# Mutating a nanobody against ferrous iron transport protein A

The target is ferrous iron transport protein A from Gammaproteobacteria, possibly a single domain of it.

Target sequence: MPAAVSLNQLPKGAWAVVRRLAGGSELASRLAGLGLVVGARLVVLQNAGHGPMLVNVRDTRIALGRGEATKVLVEEAAP

Starting nanobody (VHH): EVQLVESGGGLVQTGGSLRLSCTASGSLSDFGNMGWYRQVPGTQYELVAGIIGEVEILGEDSVKGRFTISRDNAKNTLYLQMNSLKPEDTGMYYCAGEDRRYNPISWGQGTQVTVSS

The two are predicted to dock like this:
Amino acid sequence: MPAAVSLNQLPKGAWAVVRRLAGGSELASRLAGLGLVVGARLVVLQNAGHGPMLVNVRDTRIALGRGEATKVLVEEAAP
Amino acid sequence: EVQLVESGGGLVQTGGSLRLSCTASGSLSDFGNMGWYRQVPGTQYELVAGIIGEVEILGEDSVKGRFTISRDNAKNTLYLQMNSLKPEDTGMYYCAGEDRRYNPISWGQGTQVTVSS
Repeated sequence: MPAAVSLNQLPKGAWAVVRRLAGGSELASRLAGLGLVVGARLVVLQNAGHGPMLVNVRDTRIALGRGEATKVLVEEAAP
Repeated sequence: EVQLVESGGGLVQTGGSLRLSCTASGSLSDFGNMGWYRQVPGTQYELVAGIIGEVEILGEDSVKGRFTISRDNAKNTLYLQMNSLKPEDTGMYYCAGEDRRYNPISWGQGTQVTVSS
């Protein structure tokens, strides 16, 4: 199976590690500036299934549009 | 590596209350971003409540107003106060998260909550 899923699929409270950024270089550079890079550990703060998605990386809260969230591929953390 | 230890579960009747505790084993640890999660047999884990930075995040509406997450800094302990328990709350409860350095803390064994009618 694929080990990575699109970030936009994760529910509130899910922990995950970024495995791949599937967007263009401009998106990757913007997200890198906010700490959302391959290997970063995040937790989902808000995902209503519509509108912006909110995640937390370390001490930074990052808002992502639906399209941006689709391009962040993550591995969900398990117990 | 620090591992989480949950306690406070048990058998309780509908309408009852329980307070779950979460501490760390091994070397001393300072909790950072933390939350409580639960799993009913045959289902996926779901968020109950969390403290991420200074923001509290809450799981499904069914727990709202009934469950309260809190932290006691003096005891380095995370709590989940569970009131008005229902049979649907039956499941294994886990605390999960990271230390103040943002390092993940190994998940513990959980604590079983069983609510009878």

All structures and binding effects here are predicted by computation, and none has been measured. Residues are numbered sequentially along each chain, without an antibody numbering scheme.

## The site

The target offers Gly13, Trp15, Val43 and Leu45 on its strands, flanked by the basic residues Lys12, Arg41 and Arg58 and by Ala78 and Pro79 at the chain's end.

The nanobody meets this surface with both framework and loops. Framework Tyr37 hydrogen-bonds to the target's Gly13 backbone and Trp15, while Tyr45 and Trp107 rest on the target's tail. In CDR1, Asn33 hydrogen-bonds to the backbone of target Arg58. In CDR2, Ile52 covers target Val43, Leu45 and Asn56, and in CDR3, Glu98 forms a salt bridge with target Arg41.

Each step mutates the parent, meaning the best design so far, and is compared with it.

## Step 1: Val55Ile and Gly59Tyr

This CDR2 pair is predicted to impair binding severely. Val55 grazes the target's Arg61, whereas isoleucine finds no steady partner. Tyr59 makes a backbone hydrogen bond to target Lys12, but Leu58 loses its own and Ile57 leaves that lysine. The loop seems to rearrange at a cost that a new salt bridge from Glu56 to target Arg61 cannot repay.

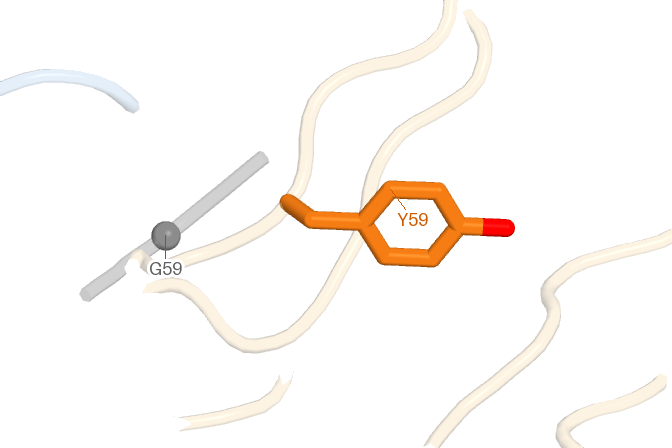
Gly59Tyr with the old binder laid onto the new pose and no target residue near enough to draw; close-ups show old side chains in gray, new ones in orange and target residues in blue. Here and below, any dashes link polar atoms that lie close in one sampled model; some don't hold up in repeat predictions, and the text doesn't count them.

## Step 2: Gly53Asn, Gly59Tyr, Pro104Arg and Ile105Val

Predicted affinity decreases sharply. The pose shifts, and although Val105 in CDR3 reaches the target's Trp15, Asn33 loses its bond to the target Arg58 backbone and Ile52 leaves target Val43. Arg104 only brushes target Arg41, where proline packed. Replacing CDR2 glycines may restrict the loop's shape, but the causes cannot be separated.

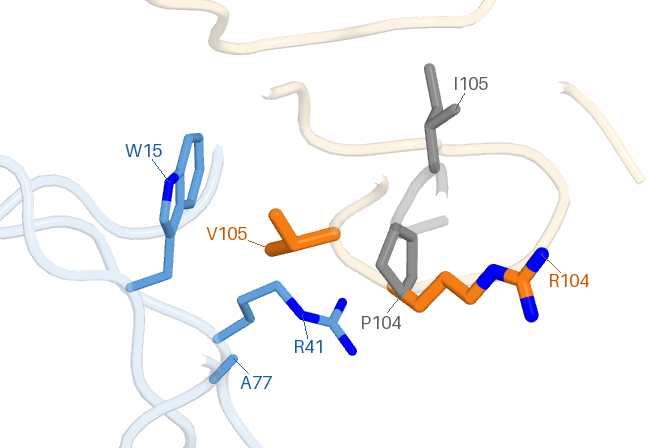
Ile105Val and Pro104Arg near target Trp15, Arg41 and Ala77, with the old binder laid onto the new pose.

## Step 3: Ile52Asp, Gly53Ser, Glu54Gln and Leu58Asp

These CDR2 mutations are predicted to be highly damaging. No reliable complex emerges, so only the old contacts can guide us. Ile52 covers the target's Val43 and Leu45, and an aspartate there would have to shed water against nonpolar carbon, a plausible source of trouble.

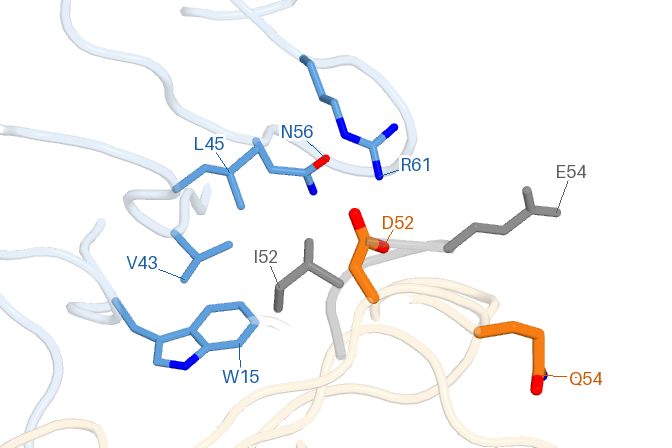
Ile52Asp and Glu54Gln laid onto the parent's pose, with target Val43, Leu45, Asn56 and Arg61.

## Step 4: Tyr102His and Pro104Val

This CDR3 pair is predicted to improve binding. Both positions lose contact: His102 gives up the tyrosine's packing on target Arg58, and Val104 only skims target Arg41. The gains lie in the framework, where Tyr37 now packs on target Trp15 and Tyr45 packs against and hydrogen-bonds to target Glu76.

Removing proline's rigid ring may let the binder settle differently, though neither mutation is tested alone. Both are carried forward, and in this new parent Ile105 lies against target Trp15, Arg41 and Ala77.

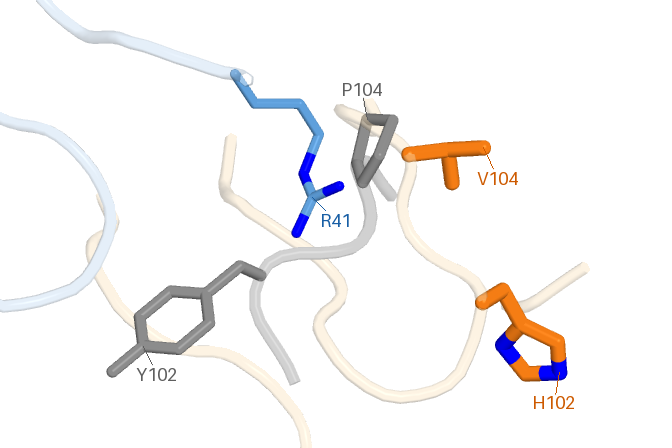
Tyr102His and Pro104Val beside target Arg41, with the old binder laid onto the new pose.

## Step 5: Phe31Leu, Asn33His, Ile57Leu and Ile105Val

The variant is predicted to bind much worse. Position 31 in CDR1 makes no steady contact either way. His33 keeps the bond to the target's Arg58 backbone and adds contacts with its Trp15 and Asn56, and Leu57 reaches target Lys12. However, the shorter Val105 loses target Ala77, Tyr37 slips off Trp15, and Ile52 loses a backbone bond to target Arg61. The local gains appear to come at the expense of the wider fit.

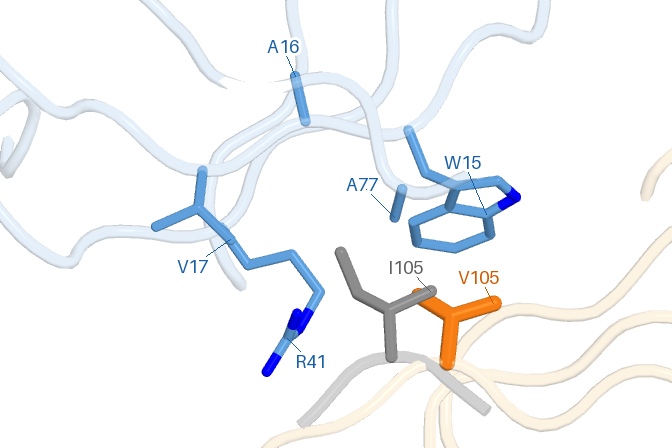
Ile105Val among target Trp15, Val17, Arg41 and Ala77.

## Step 6: Asn33Thr, Leu58Thr, Ala96Thr and Glu98Asp

Together these are predicted to be strongly deleterious. Thr33 hydrogen-bonds to the target's Asn56 in place of its Arg58 backbone, and Tyr45 loses target Glu76 and Ala78. Those losses may explain the result, since the other positions hold: Thr58 keeps the backbone bond to target Lys12, Thr96 in CDR3 packs on target Trp15, and Asp98 retains the salt bridge.

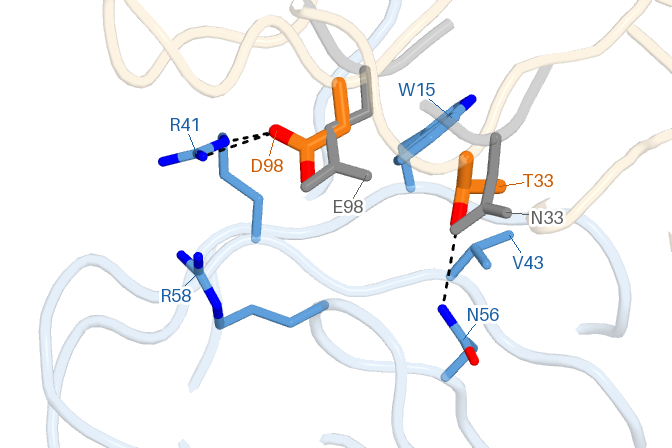
Asn33Thr and Glu98Asp with target Trp15, Arg41, Asn56 and Arg58.

## Step 7: Met34Ala, Ile57Met, Leu58Ser and Val104Leu

Predicted affinity decreases. Met57 keeps the target's Leu45 and adds its Lys12, while Ser58 preserves the backbone bond to that lysine. Positions 34 and 104 remain marginal. The one clear loss is the backbone hydrogen bond from Asn103 to target Arg41, so the contacts offer only a partial explanation.

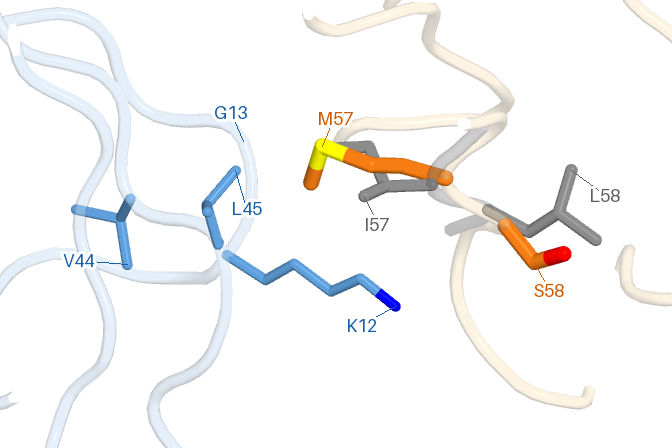
Ile57Met and Leu58Ser near target Lys12, Gly13, Val44 and Leu45.

## Step 8: Leu58Gly and Gly97Pro

These mutations are predicted to impair binding greatly, and no trustworthy pose is found. In the parent, Leu58 bonds to target Lys12 through its backbone and Gly97, in CDR3, sits at the edge of target Trp15. Glycine loosens a backbone and proline constrains it, so either loop could be distorted.

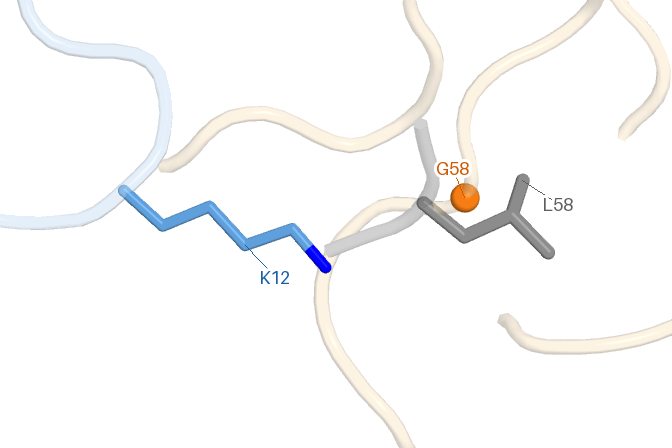
Leu58Gly laid onto the parent's pose beside target Lys12.

## Step 9: Asn33Arg and Ala96Ser

This pair is predicted to be very damaging. The complex is too uncertain to read, but arginine would replace a small hydrogen-bonding residue with a long cation near the target's Arg58 and Arg41. Crowding and repulsion are both plausible. Ser96 also adds polarity beside target Trp15.

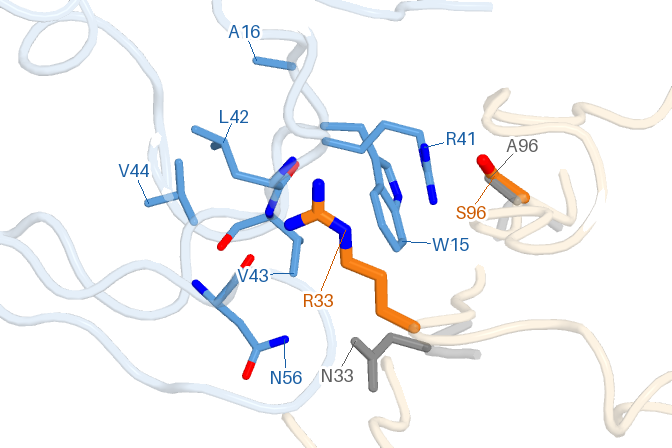
Asn33Arg and Ala96Ser laid onto the parent's pose, with target Trp15, Arg41, Val43 and Asn56.

## Step 10: Ser29Leu, Glu54Gln, His102Tyr and Val104Pro

The variant is predicted to bind worse. Positions 29 and 54 make no steady target contact, and the other mutations undo step 4. Tyr102 and Pro104 regain the target's Arg58 and Arg41, but the pose shifts, Tyr37 stops packing on target Trp15 and Tyr45 leaves target Glu76. This mirror image supports the inference that these CDR3 positions influence how the framework sits.

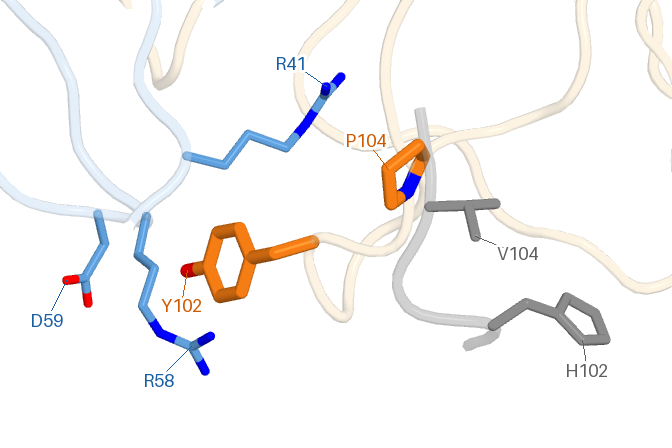
His102Tyr and Val104Pro near target Arg41, Arg58 and Asp59, with the old binder laid onto the new pose.

## Step 11: Asn33His and Ile105Val

Predicted affinity drops steeply. His33 packs on the target's Trp15 and Val43 but now lacks the bond to its Arg58 backbone. Val105 falls short of target Ala77, and Tyr45 loses target Glu76 and Ala78. This half of step 5 is thus enough for a large predicted loss, though the share of each mutation is unknown.

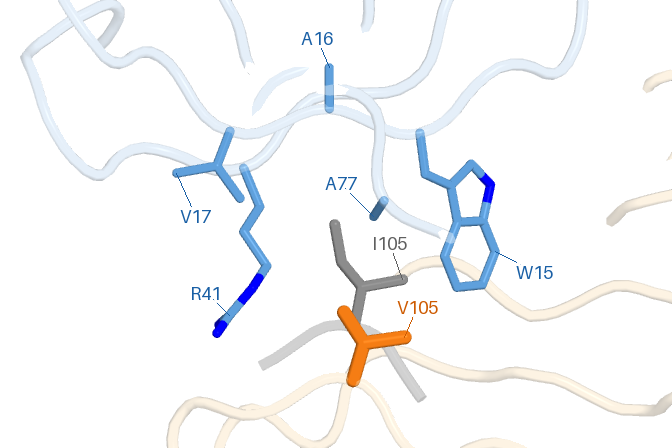
Ile105Val with target Trp15, Ala16, Arg41 and Ala77.

## Step 12: Ile57Pro and Ile105Val

The combination is predicted to be severely deleterious and yields no dependable pose. Ile57 normally packs on the target's Leu45. Proline could disturb both that contact and the neighboring backbone bond from Leu58 to target Lys12, while valine trims a well-packed CDR3 side chain.

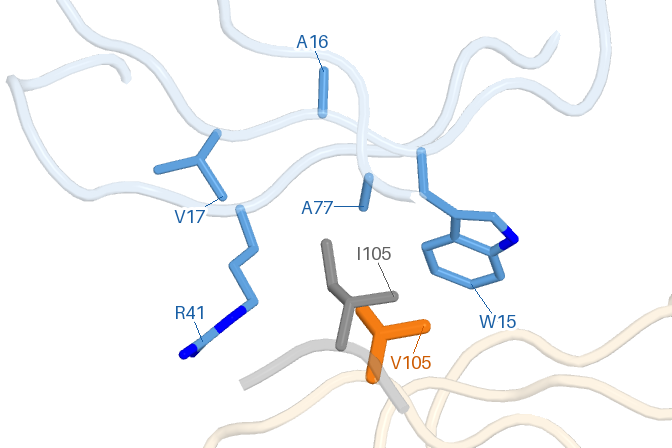
Ile105Val beside target Trp15, Val17, Arg41 and Ala77.

## Step 13: Gly53Asn, Ile57Leu, Gly59Tyr and Ile105Val

This set is predicted to bind far worse. Leu57 loses the target's Leu45, which Leu58 takes over, and Tyr59 bonds to target Lys12, echoing the CDR2 rearrangement of step 1. Asn53 makes only glancing contacts. Meanwhile Val105, Tyr45 and Asn33 lose target Ala77, Glu76 and Arg58 respectively, suggesting a poorer fit across the site.

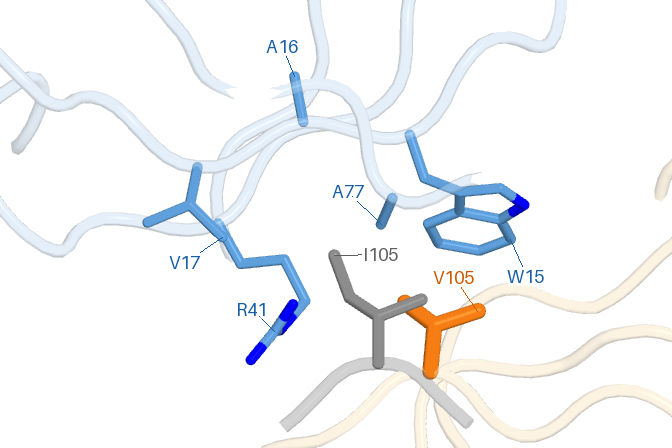
Ile105Val facing target Trp15, Arg41 and Ala77.

## Step 14: Gly97Ser, Glu98Gln, Asn103Val and Ile105Leu

These CDR3 mutations are predicted to impair binding heavily, leaving no credible pose. In the parent, Glu98, Asn103 and Ile105 all touch the target's Arg41. Neutral glutamine cannot form the salt bridge, and the differently branched valine and leucine may fit poorly around that arginine.

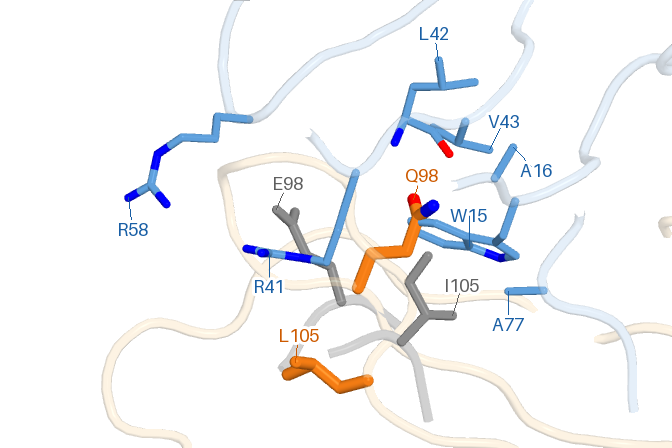
Ile105Leu and Glu98Gln laid onto the parent's pose, with target Trp15, Arg41, Arg58 and Ala77.

## Step 15: Val104Arg and Ile105Val

This pair is predicted to be deleterious. Arg104 brings positive charge near the target's Arg41 while barely contacting it. Val105 keeps target Ala77 this time but loses Arg41, as though it were too short to span both. Asn33 also loses its bond to target Arg58, and framework Tyr45 and Tyr94 stop packing on target Glu76 and Pro79.

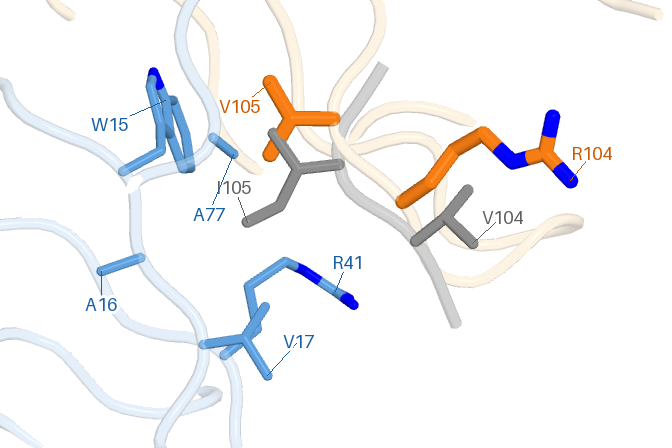
Ile105Val and Val104Arg near target Trp15, Arg41 and Ala77.

## Step 16: Met34Phe and Arg100Asn

Predicted affinity decreases. Phe34 in CDR1 remains at the fringe of the target's Trp15. Arg100 in CDR3 packs on target Arg58 despite their like charges, bonds to its backbone and forms a salt bridge with target Asp59. Asn100 trades all this for a hydrogen bond to target Arg41. Losing hold of that target loop may outweigh relief from repulsion and Trp107's new packing on Trp15.

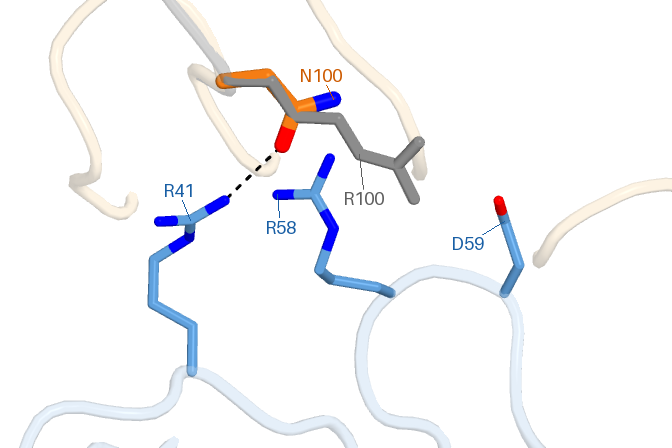
Arg100Asn with target Arg41, Arg58 and Asp59.

## Step 17: Ile52Leu and Ile105Met

These mutations are predicted to be highly damaging, with no reliable complex. Both preserve hydrophobicity, yet each replaces an isoleucine that fits against several target residues: Val43, Leu45 and Asn56 for Ile52, and Trp15, Arg41 and Ala77 for Ile105. Shape probably matters at one or both positions.

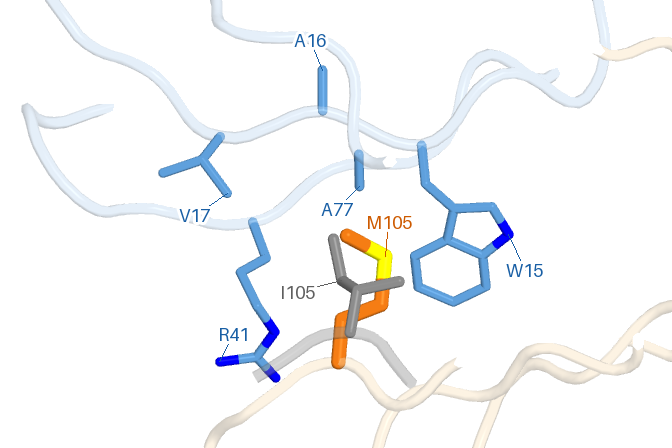
Ile105Met among target Trp15, Val17, Arg41 and Ala77.

## Step 18: Leu58Phe, Glu98Asp, Arg100Trp and Asn103Asp

This set is predicted to improve binding. Asp103 exchanges a backbone hydrogen bond to the target's Arg41 for a salt bridge, joining Asp98, which keeps its bridge and now packs on that arginine too. Trp100 gives up the bridge to target Asp59 and the bond to target Arg58, but still packs on Arg58 without repelling it. Phe58 retains the backbone bond to target Lys12, and Ala96 settles against target Trp15.

A more acidic CDR3 plausibly suits this basic surface. No mutation can be credited alone, and Glu98Asp also appears in the unfavorable step 6. All four are carried forward.

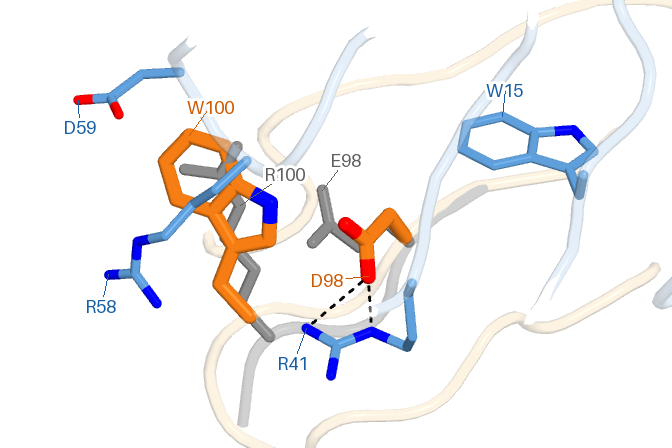
Arg100Trp and Glu98Asp with target Trp15, Arg41, Arg58 and Asp59.

## The resulting design

The best design combines Tyr102His and Pro104Val with Leu58Phe, Glu98Asp, Arg100Trp and Asn103Asp. It is predicted to bind better than the starting nanobody, and its interface is modelled with confidence.

Final sequence: EVQLVESGGGLVQTGGSLRLSCTASGSLSDFGNMGWYRQVPGTQYELVAGIIGEVEIFGEDSVKGRFTISRDNAKNTLYLQMNSLKPEDTGMYYCAGDDWRHDVISWGQGTQVTVSS

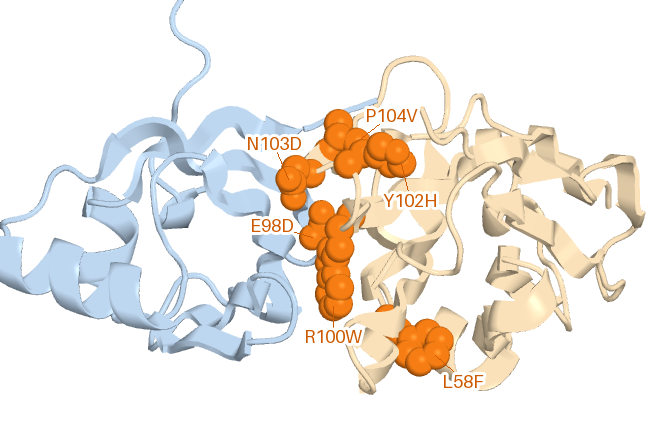
The whole final complex, with the target in pale blue, the binder in pale orange and side chains that differ from the start as orange spheres.

## What this target wants from a binder

The predictions favor nonpolar packing around the target's Trp15, supplied by Tyr37, Ala96 and Ile105, and over its Val43 and Leu45, supplied by Ile52 and Ile57. They favor acidic side chains at binder positions 98 and 103 for target Arg41. Target Arg58 appears best served by a large side chain at 100, such as tryptophan, with Asn33 bonding to its backbone.

The framework carries much of the rest. Tyr37 and Leu47 cover target Gly13, and Tyr45 and Trp107 hold the stretch from target Glu76 to Pro79, a seating favored with His102 and Val104. Binder position 58 bonds to target Lys12 through its backbone, which several side chains allow.

The predictions disfavor variants that replace Asn33, Ile52 or Ile105, even conservatively, or that exchange the glycines at 53, 59 and 97. They also disfavor proline at 57 and added arginines at 33 or 104. Since every mutation is tested in company, these are patterns across combinations, and the clearest is that new local contacts often fail to compensate for a disturbed fit elsewhere.